# Substitutions in a minibinder against a bacterial methylated-DNA--protein-cysteine methyltransferase

The target was a bacterial methylated-DNA--protein-cysteine methyltransferase.

Target sequence: MNNKLTSYYSSFNLSGIGFTIISSTAGIKNIVMNNSDINIRNSIRLRPDDPYLYDIRTQLKEYFSGGRKVFDLPLDLQGADFQLKVWRELLKIPYGETITYKELAKRLGDPKCIRAAAKANGANPIPIIVPCHRVIGSDGSLTGYAGGLEIKEKLLVLEGSRTSNLFVSASHL

Starting binder sequence: QPIVLTRKQRHRGWRLFFRAIEIVRARYGPGDDDDEEALEETSRRARAIHRRLLRRALAAEARQ

Structure prediction before any mutation:
């Protein structure tokens, strides 16, 4: 079995975010947002218009426009067994819903693993498609996100699970 | 002729495209990723191979 597949990358801008997508023959390995210091050594550059890279861009564009709630793209999730368990649980969280880190730990079968689950959530290699942004603190705090809290809030507002701070501020006068 | 592909056919097409890239690189060399002309040529060759691989795969499905 191929344990080490060739990696490919392509970069593009969408919705104010600079994306770099890293892929293998098995699927998407990484989505990197707004980070020019990424390791693409030994990765083969592809054109953004190449087949299936176009599909990735199209599905992301549809998501950011509010028209797509479920992604249909192959994933090549790689990580430790516990990380894979966490990321597979994330995939079960529906668009427009959130859970707490405590609830995530319960779903993993060990309520004591909250910190480890949060660490694995933050180490998610394929943000947006694997929806780590849908996990929040028990007090509603966002706590952390690989692409920054601004992007996490943007995604939650887009999905309708969080109200914009500007709107909430106005309604509390 | 474009057709609507099923989810399974799109995922197979994904694998076949990267297979086509591997075939081009094995036949013509890896090229220089910083050379835009080489990148375009690799893409052109890979797209041609990919179309053939995908058509063959879809034809095999239709026989089943």
């Amino acid at each position: 079995m191929n344990n080490k597949l060739t990696s490919y990358y392509s970069s593009f801008n969408l919705s104010g975010i600079g994306f770099t997508i890293i892929s293998s023959t098995a699927g998407i390995k990484n989505i990197v947002m707004n980070n020019s210091d990424i390791n693409i050594r030994n990765s083969i550059r592809l054109r953004p218009d190449d087949p299936y890279l176009y599909d990735i861009r199209t599905q992301l564009k549809e998501y950011f426009s509010g028209g797509r709630k479920v992604f249909d793209l192959p994933l090549d999730l790689q990580g430790a067994d516990f990380q894979l368990k966490v990321w597979r649980e994330l995939l079960k969280i529906p668009y427009g819903e959130t859970i707490t880190y405590k609830e995530l730990a319960k779903r993993l079968g060990d309520p004591k693993c909250i910190r480890a689950a949060a660490k694995a959530n933050g180490a998610n290699p394929i943000p947006i498609i694997v929806p780590c942004h849908r996990v929040i603190g028990s007090d509603g705090s966002l706590t952390g996100y690989a692409g920054g809290l601004e992007i996490k809030e943007k995604l939650l507002v887009l999905e309708g699970s969080r109200t914009s701070n500007l709107f909430v501020s106005a309604s509390h006068l | 002729q474009p057709i609507v592909l099923t989810r399974k056919q799109r995922h197979r097409g994904w694998r076949l495209f990267f297979r086509a890239i591997e075939i081009v690189r094995a036949r013509y060399g890896p090229g220089d990723d910083d050379d835009e002309e080489a990148l375009e040529e690799t893409s052109r060759r890979a797209r041609a191979i990919h179309r053939r691989l995908l058509r063959r795969a879809l034809a095999a499905e239709a026989r089943q």

All structures and binding outcomes described here were predicted by computation, and none was measured.

## Q1M

Binder Q1, in the N-terminal loop, made no lasting contact with the target. Predicted binding was essentially unchanged with methionine, which also stayed out of the interface. The parent sequence was retained.

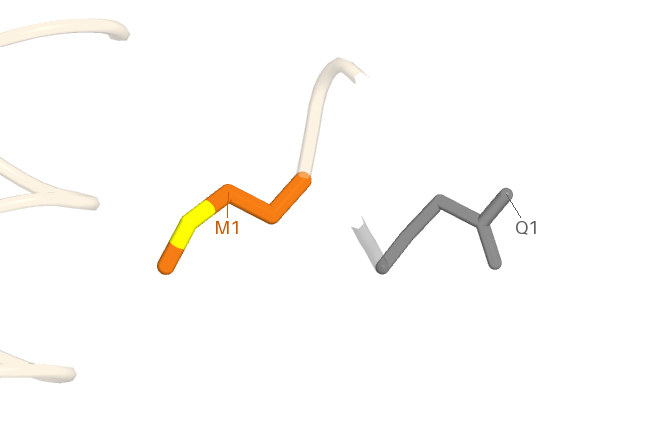
Q1M, with no target residue near enough to draw; close-ups show old side chains in gray, new ones in orange and target residues in blue. Throughout, dashed lines are the polar contacts of just the one model drawn; a bond that most other predictions lack is treated as absent in the text.

## R7E

Binder R7, in helix 1, rested against target D72. The variant ranked about level with the parent sequence and was not kept. E7 put a like charge beside D72, apparently at little cost.

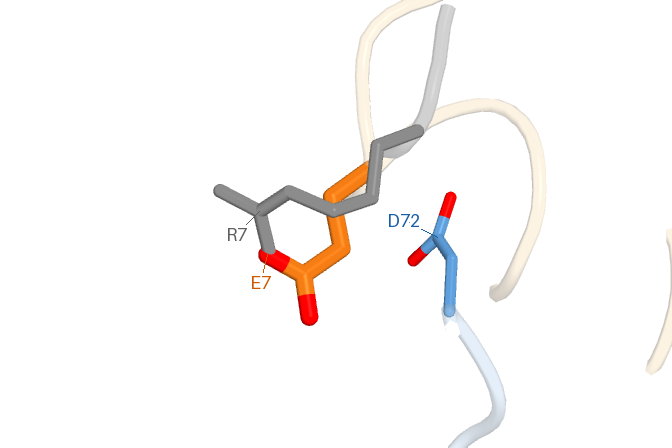
R7E with target D72.

## E22H + H50W

Binder E22 (helix 1) grazed target T6, Y8 and T25, while binder H50 (helix 2) lay against target P51 and Y52. Predicted affinity increased, making this variant the parent sequence. H22 hydrogen-bonded to target Y8, and W50 contacted P51 alone. Either the new bond or a broader ring against the proline could have helped.

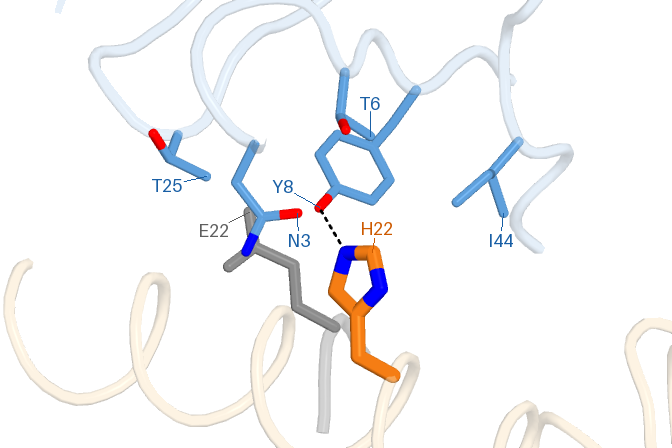
E22H with target N3, T6, Y8, T25 and I44.

## R10Y + I21M + R47M

Binder R10 formed a salt bridge with target D72, and binder I21 touched target L46. Binder R47 paired with target D50 and leaned on P51. Predicted binding was far weaker, and the variant was discarded. Y10 reached target Y52, D55 and P74, and M47 still met P51, but M21 only brushed Y8 and L46. Losing two salt bridges to target aspartates probably outweighed the gains.

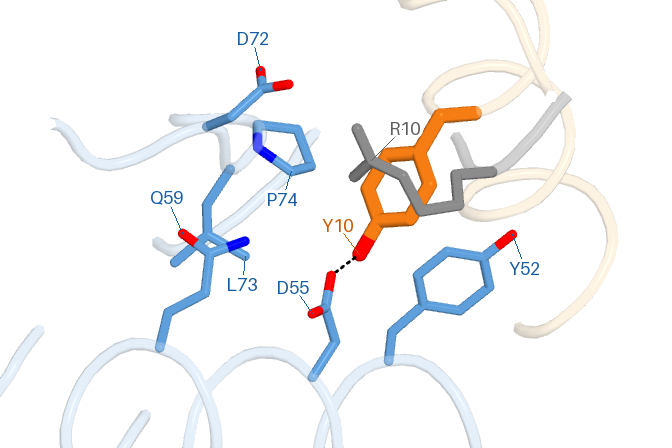
R10Y with target Y52, D55, Q59, D72, L73 and P74.

## W14T + F17K

In helix 1, binder W14 contacted target Y52, D55, L73 and P74, and binder F17 contacted target L46, D50 and P51. The variant ranked much lower and was dropped. It could not be placed reliably on the target, so its contacts were unknown. Lysine may have suited the largely nonpolar site of F17 poorly, though the two effects were not separated.

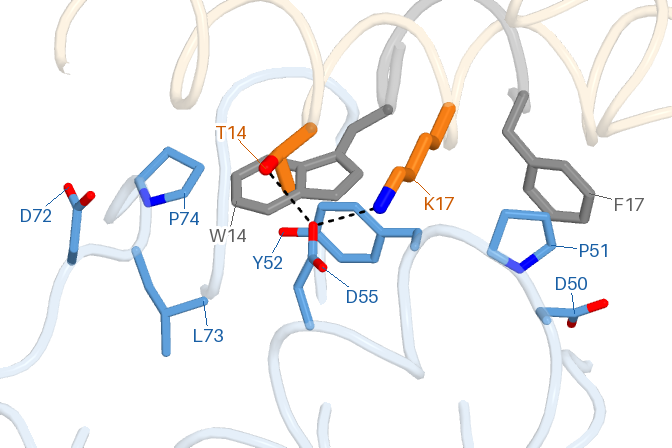
W14T + F17K with target D50, P51, Y52, D55, D72, L73 and P74.

## R25V

Binder R25, in helix 1, lay along target I44. Valine decreased predicted affinity and was not adopted. It scarcely reached I44, suggesting that the long arginine side chain had supplied useful packing despite its charged tip.

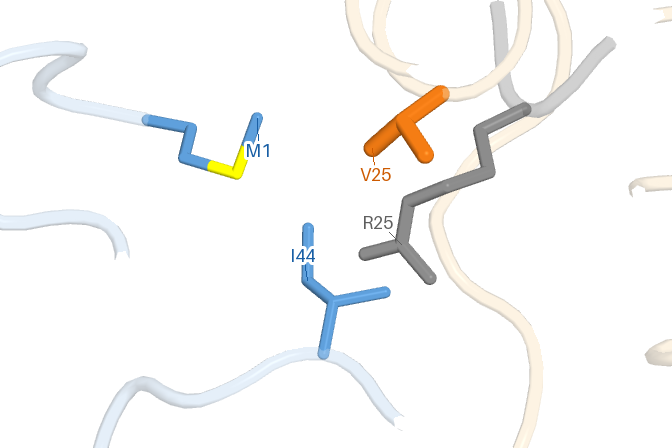
R25V with target M1 and I44.

## R7K + E36A

Binder R7 formed a salt bridge with target D72, and binder E36 (helix 2) did so with target R45 and R47. The ranking hardly moved, and the parent sequence stood. K7 preserved its bridge whereas A36 lost contact, implying that the E36 bridges were dispensable.

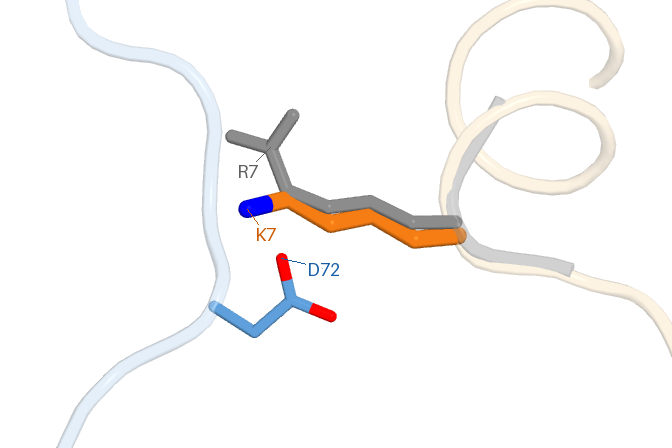
R7K with target D72.

## F18L

Binder F18, in helix 1, sat against target Y8, T25 and Y52. Predicted binding was stronger with leucine, which entered the parent sequence. L18 kept Y8 and T25, while binder W14 left target P74 and gained Y8, T25 and a hydrogen bond to the S24 backbone. The smaller residue may have made room for its neighbor on the helix.

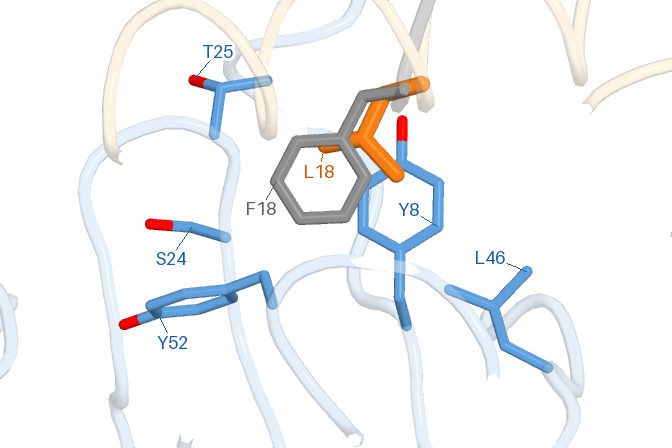
F18L with target Y8, S24, T25, L46 and Y52.

## R25Q + E36L + L39F

Binder R25 touched target I44, binder E36 paired with target R45, and binder L39 (helix 2) covered target R45, L46 and R47. Predicted affinity decreased sharply, so none was retained. Q25 made only glancing contact with I44, L36 made none with the target, and F39 met the same partners as leucine. Looser packing at I44 probably contributed, as with valine, and the bulk of F39 may have added to the loss.

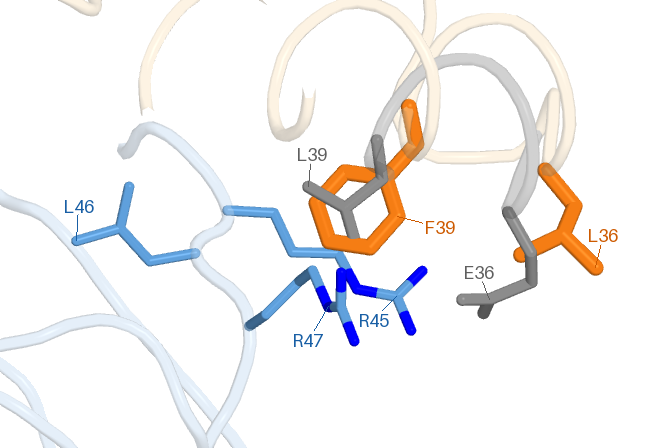
L39F and E36L with target R45, L46 and R47.

## D33S + S43Y

Binder D33, in the loop between the helices, made a backbone hydrogen bond with target R45. Binder S43 (helix 2) touched target R47 and hydrogen-bonded to D50. This pair ranked far lower and was set aside. No dependable binding mode emerged. Tyrosine may have been too large for the serine's site, although D33S could also have been responsible.

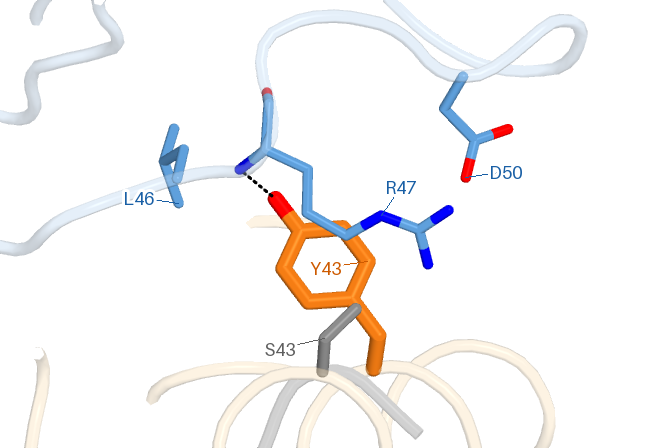
S43Y with target L46, R47 and D50.

## W14G

Binder W14 now contacted target Y8, S24, T25, L46 and Y52, including its bond to the S24 backbone. Glycine ranked higher and was carried forward. G14 only skimmed Y52, but binder H11 gained contact with target D72 and a hydrogen bond to its backbone, and binder F17 gained Y52. Removing the bulky ring may have let helix 1 settle more favorably.

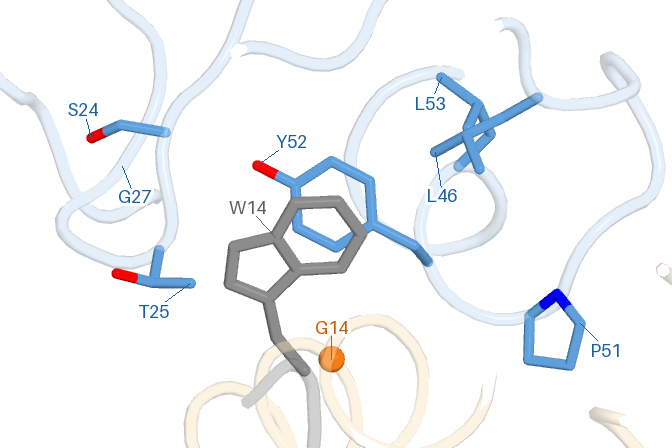
W14G with target S24, T25, G27, L46, P51, Y52 and L53.

## K8E + L18P + H22E

Binder K8 had no persistent target partner, L18 contacted target Y8, T25 and Y52, and H22 touched target T6 and hydrogen-bonded to Y8. Predicted binding was weaker, and the parent sequence was kept. E8 remained unengaged, P18 lost T25, and E22 retained only the bond to Y8. Binder R7 and R10 also lost salt bridges to target D72 and D55, respectively. Proline, which lacks a backbone amide hydrogen, may have distorted helix 1.

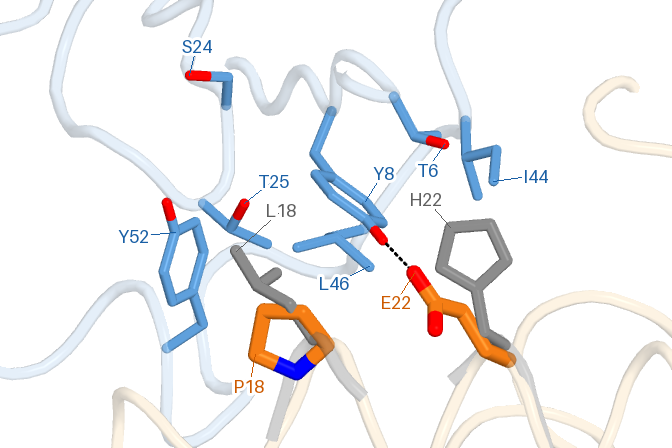
L18P and H22E with target T6, Y8, S24, T25, I44, L46 and Y52.

## D33G + R47L

Binder D33 contacted target R45, while binder R47 formed salt bridges with target D49 and D50 and touched P51. A large decrease in predicted affinity ruled out this variant. The binder shifted position: G33 lost contact, L47 grazed target D55, D72 and P74, and binder R10 and H11 left D72. Together with the R47M variant, this suggested that the arginine anchored helix 2 on the acidic loop, though neither variant isolated it.

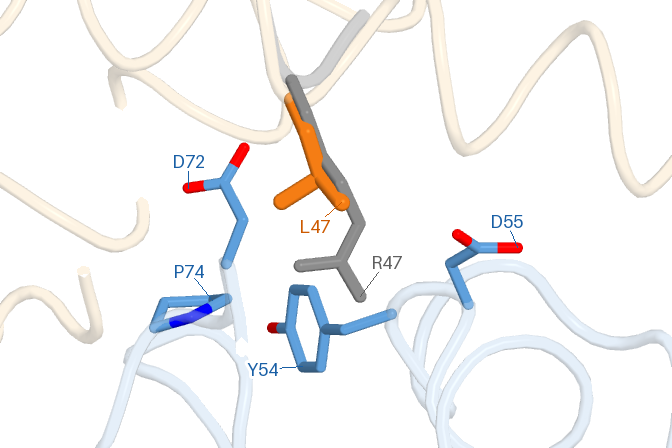
R47L with target Y54, D55, D72 and P74, the old binder superposed on the new pose.

## F17L + E36Q + L39A

Binder F17 lay against target D50, P51 and Y52, binder E36 paired with target R45, and binder L39 contacted target R45 and R47. Predicted binding was much weaker, and the substitutions were rejected. The variant had no trustworthy pose. Since alanine had been tolerated at 36, the smaller nonpolar side chains at 17 and 39 were the likelier causes.

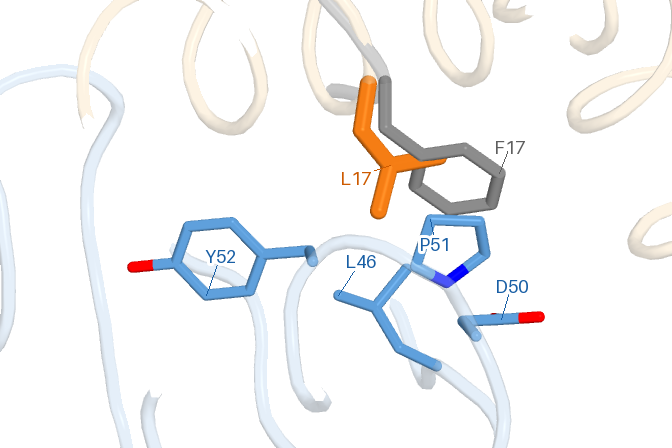
F17L with target L46, D50, P51 and Y52, the variant superposed on the earlier design's pose.

## R15N + R25H + E36K

Binder R15 (helix 1) brushed target T25, R25 touched target I44, and E36 paired with target R45. Predicted affinity stayed much the same, leaving the parent sequence in place. N15 hydrogen-bonded to the T25 backbone, H25 maintained packing with I44, and K36 lost contact. Gains at T25 may have offset losses elsewhere, including that of binder H11 at target D72.

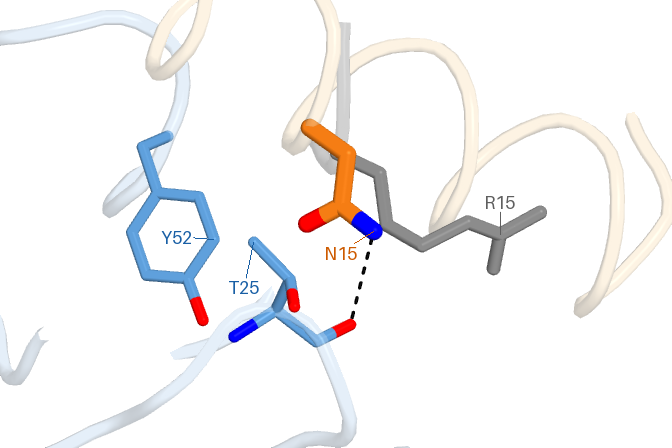
R15N with target T25 and Y52.

## Q1M

Binder Q1 still lacked a stable target contact in the current parent sequence. Methionine again left the ranking about the same and was not kept. It too found no steady partner.

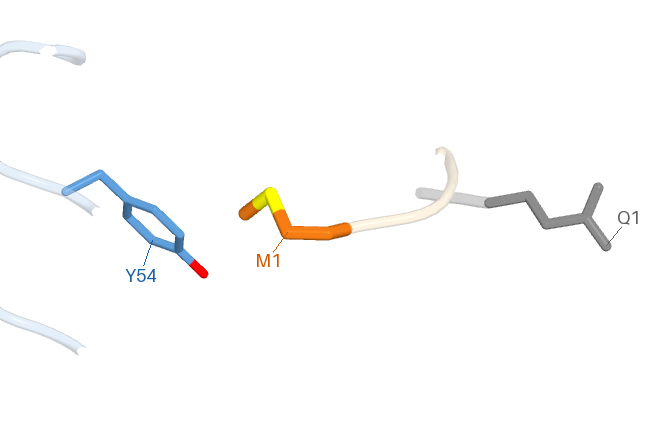
Q1M with target Y54, the old binder superposed on the new pose.

## Q1M + H11F + G31P

Binder Q1 and G31, both in loops, had no regular target partners. Binder H11 touched target D72 and P74 and hydrogen-bonded to the D72 backbone. The variant ranked higher and became the parent sequence. F11 gave up the hydrogen bond but packed against D72, L73 and P74, while M1 and P31 remained unengaged. A nonpolar ring on the leucine and proline was the likeliest benefit, although P31 may also have stiffened the binder's loop.

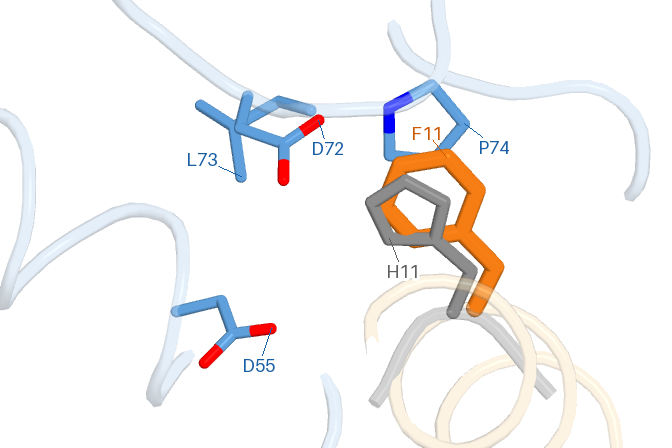
H11F with target D55, D72, L73 and P74.

## G14M + D34Q + W50Y

Binder G14 lightly touched target Y52, loop residue D34 had no steady partner, and W50 rested on target P51. Predicted binding was stronger, and all three were adopted. M14 packed against target Y52, I56 and P74, Q34 stayed unengaged, and Y50 kept P51. Binder H22 also gained a hydrogen bond to target N3. Flexible methionine may have filled the site without the crowding inferred for tryptophan, but its contribution was not isolated.

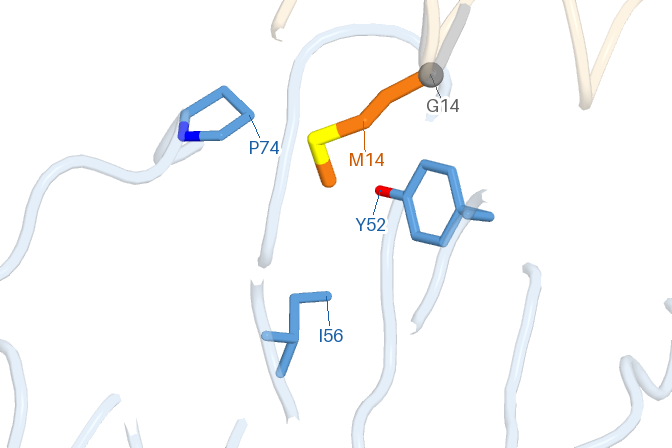
G14M with target Y52, I56 and P74.

## Resulting design

The best design ranked far above the start and had a confidently predicted interface. It differed by Q1M + H11F + W14M + F18L + E22H + G31P + D34Q + H50Y.

Final binder sequence: MPIVLTRKQRFRGMRLFLRAIHIVRARYGPPDDQDEEALEETSRRARAIYRRLLRRALAAEARQ

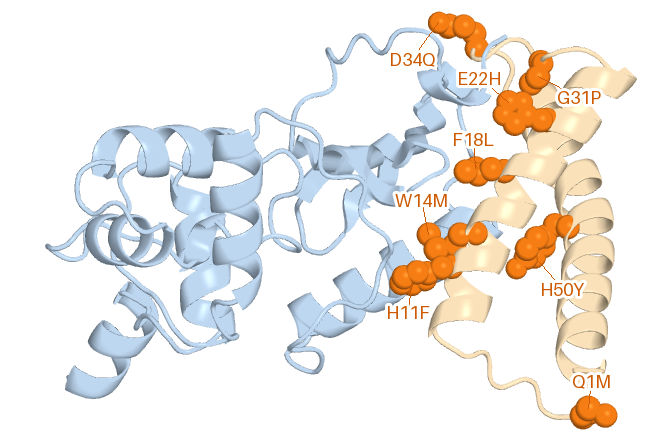
The final complex, with the target in pale blue, the binder in pale orange and side chains that differ from the start as orange spheres.

## What the predictions favored

On helix 1, the predictions favored nonpolar side chains of fitting size: binder F11 against target L73 and P74, M14 against Y52, I56 and P74, F17 against P51 and Y52, and L18 against Y8 and T25. More bulk was not always an advantage, since single substitutions preferred glycine to tryptophan at 14 and leucine to phenylalanine at 18. Further along, binder I21 met target L46, H22 hydrogen-bonded to target N3 and Y8, and position 25 was best served by a side chain that reached target I44, as arginine and histidine did.

The target's aspartates appeared to favor arginine partners, with binder R10 at D55 and D72 and binder R47 at D50. The preferred designs also kept binder D33 at target R45, L39 across target R45 and R47, a small hydrogen-bonding S43 at target D50, and an aromatic residue at 50 on target P51. Most of these preferences were inferred from combined substitutions.

Binder positions 1, 7 and 36 were tolerant. The predictions argued against valine at 25 and, less directly, against proline within helix 1, a bulky residue at 43, uncharged residues at 10 and 47, and replacement of F17, D33 or L39.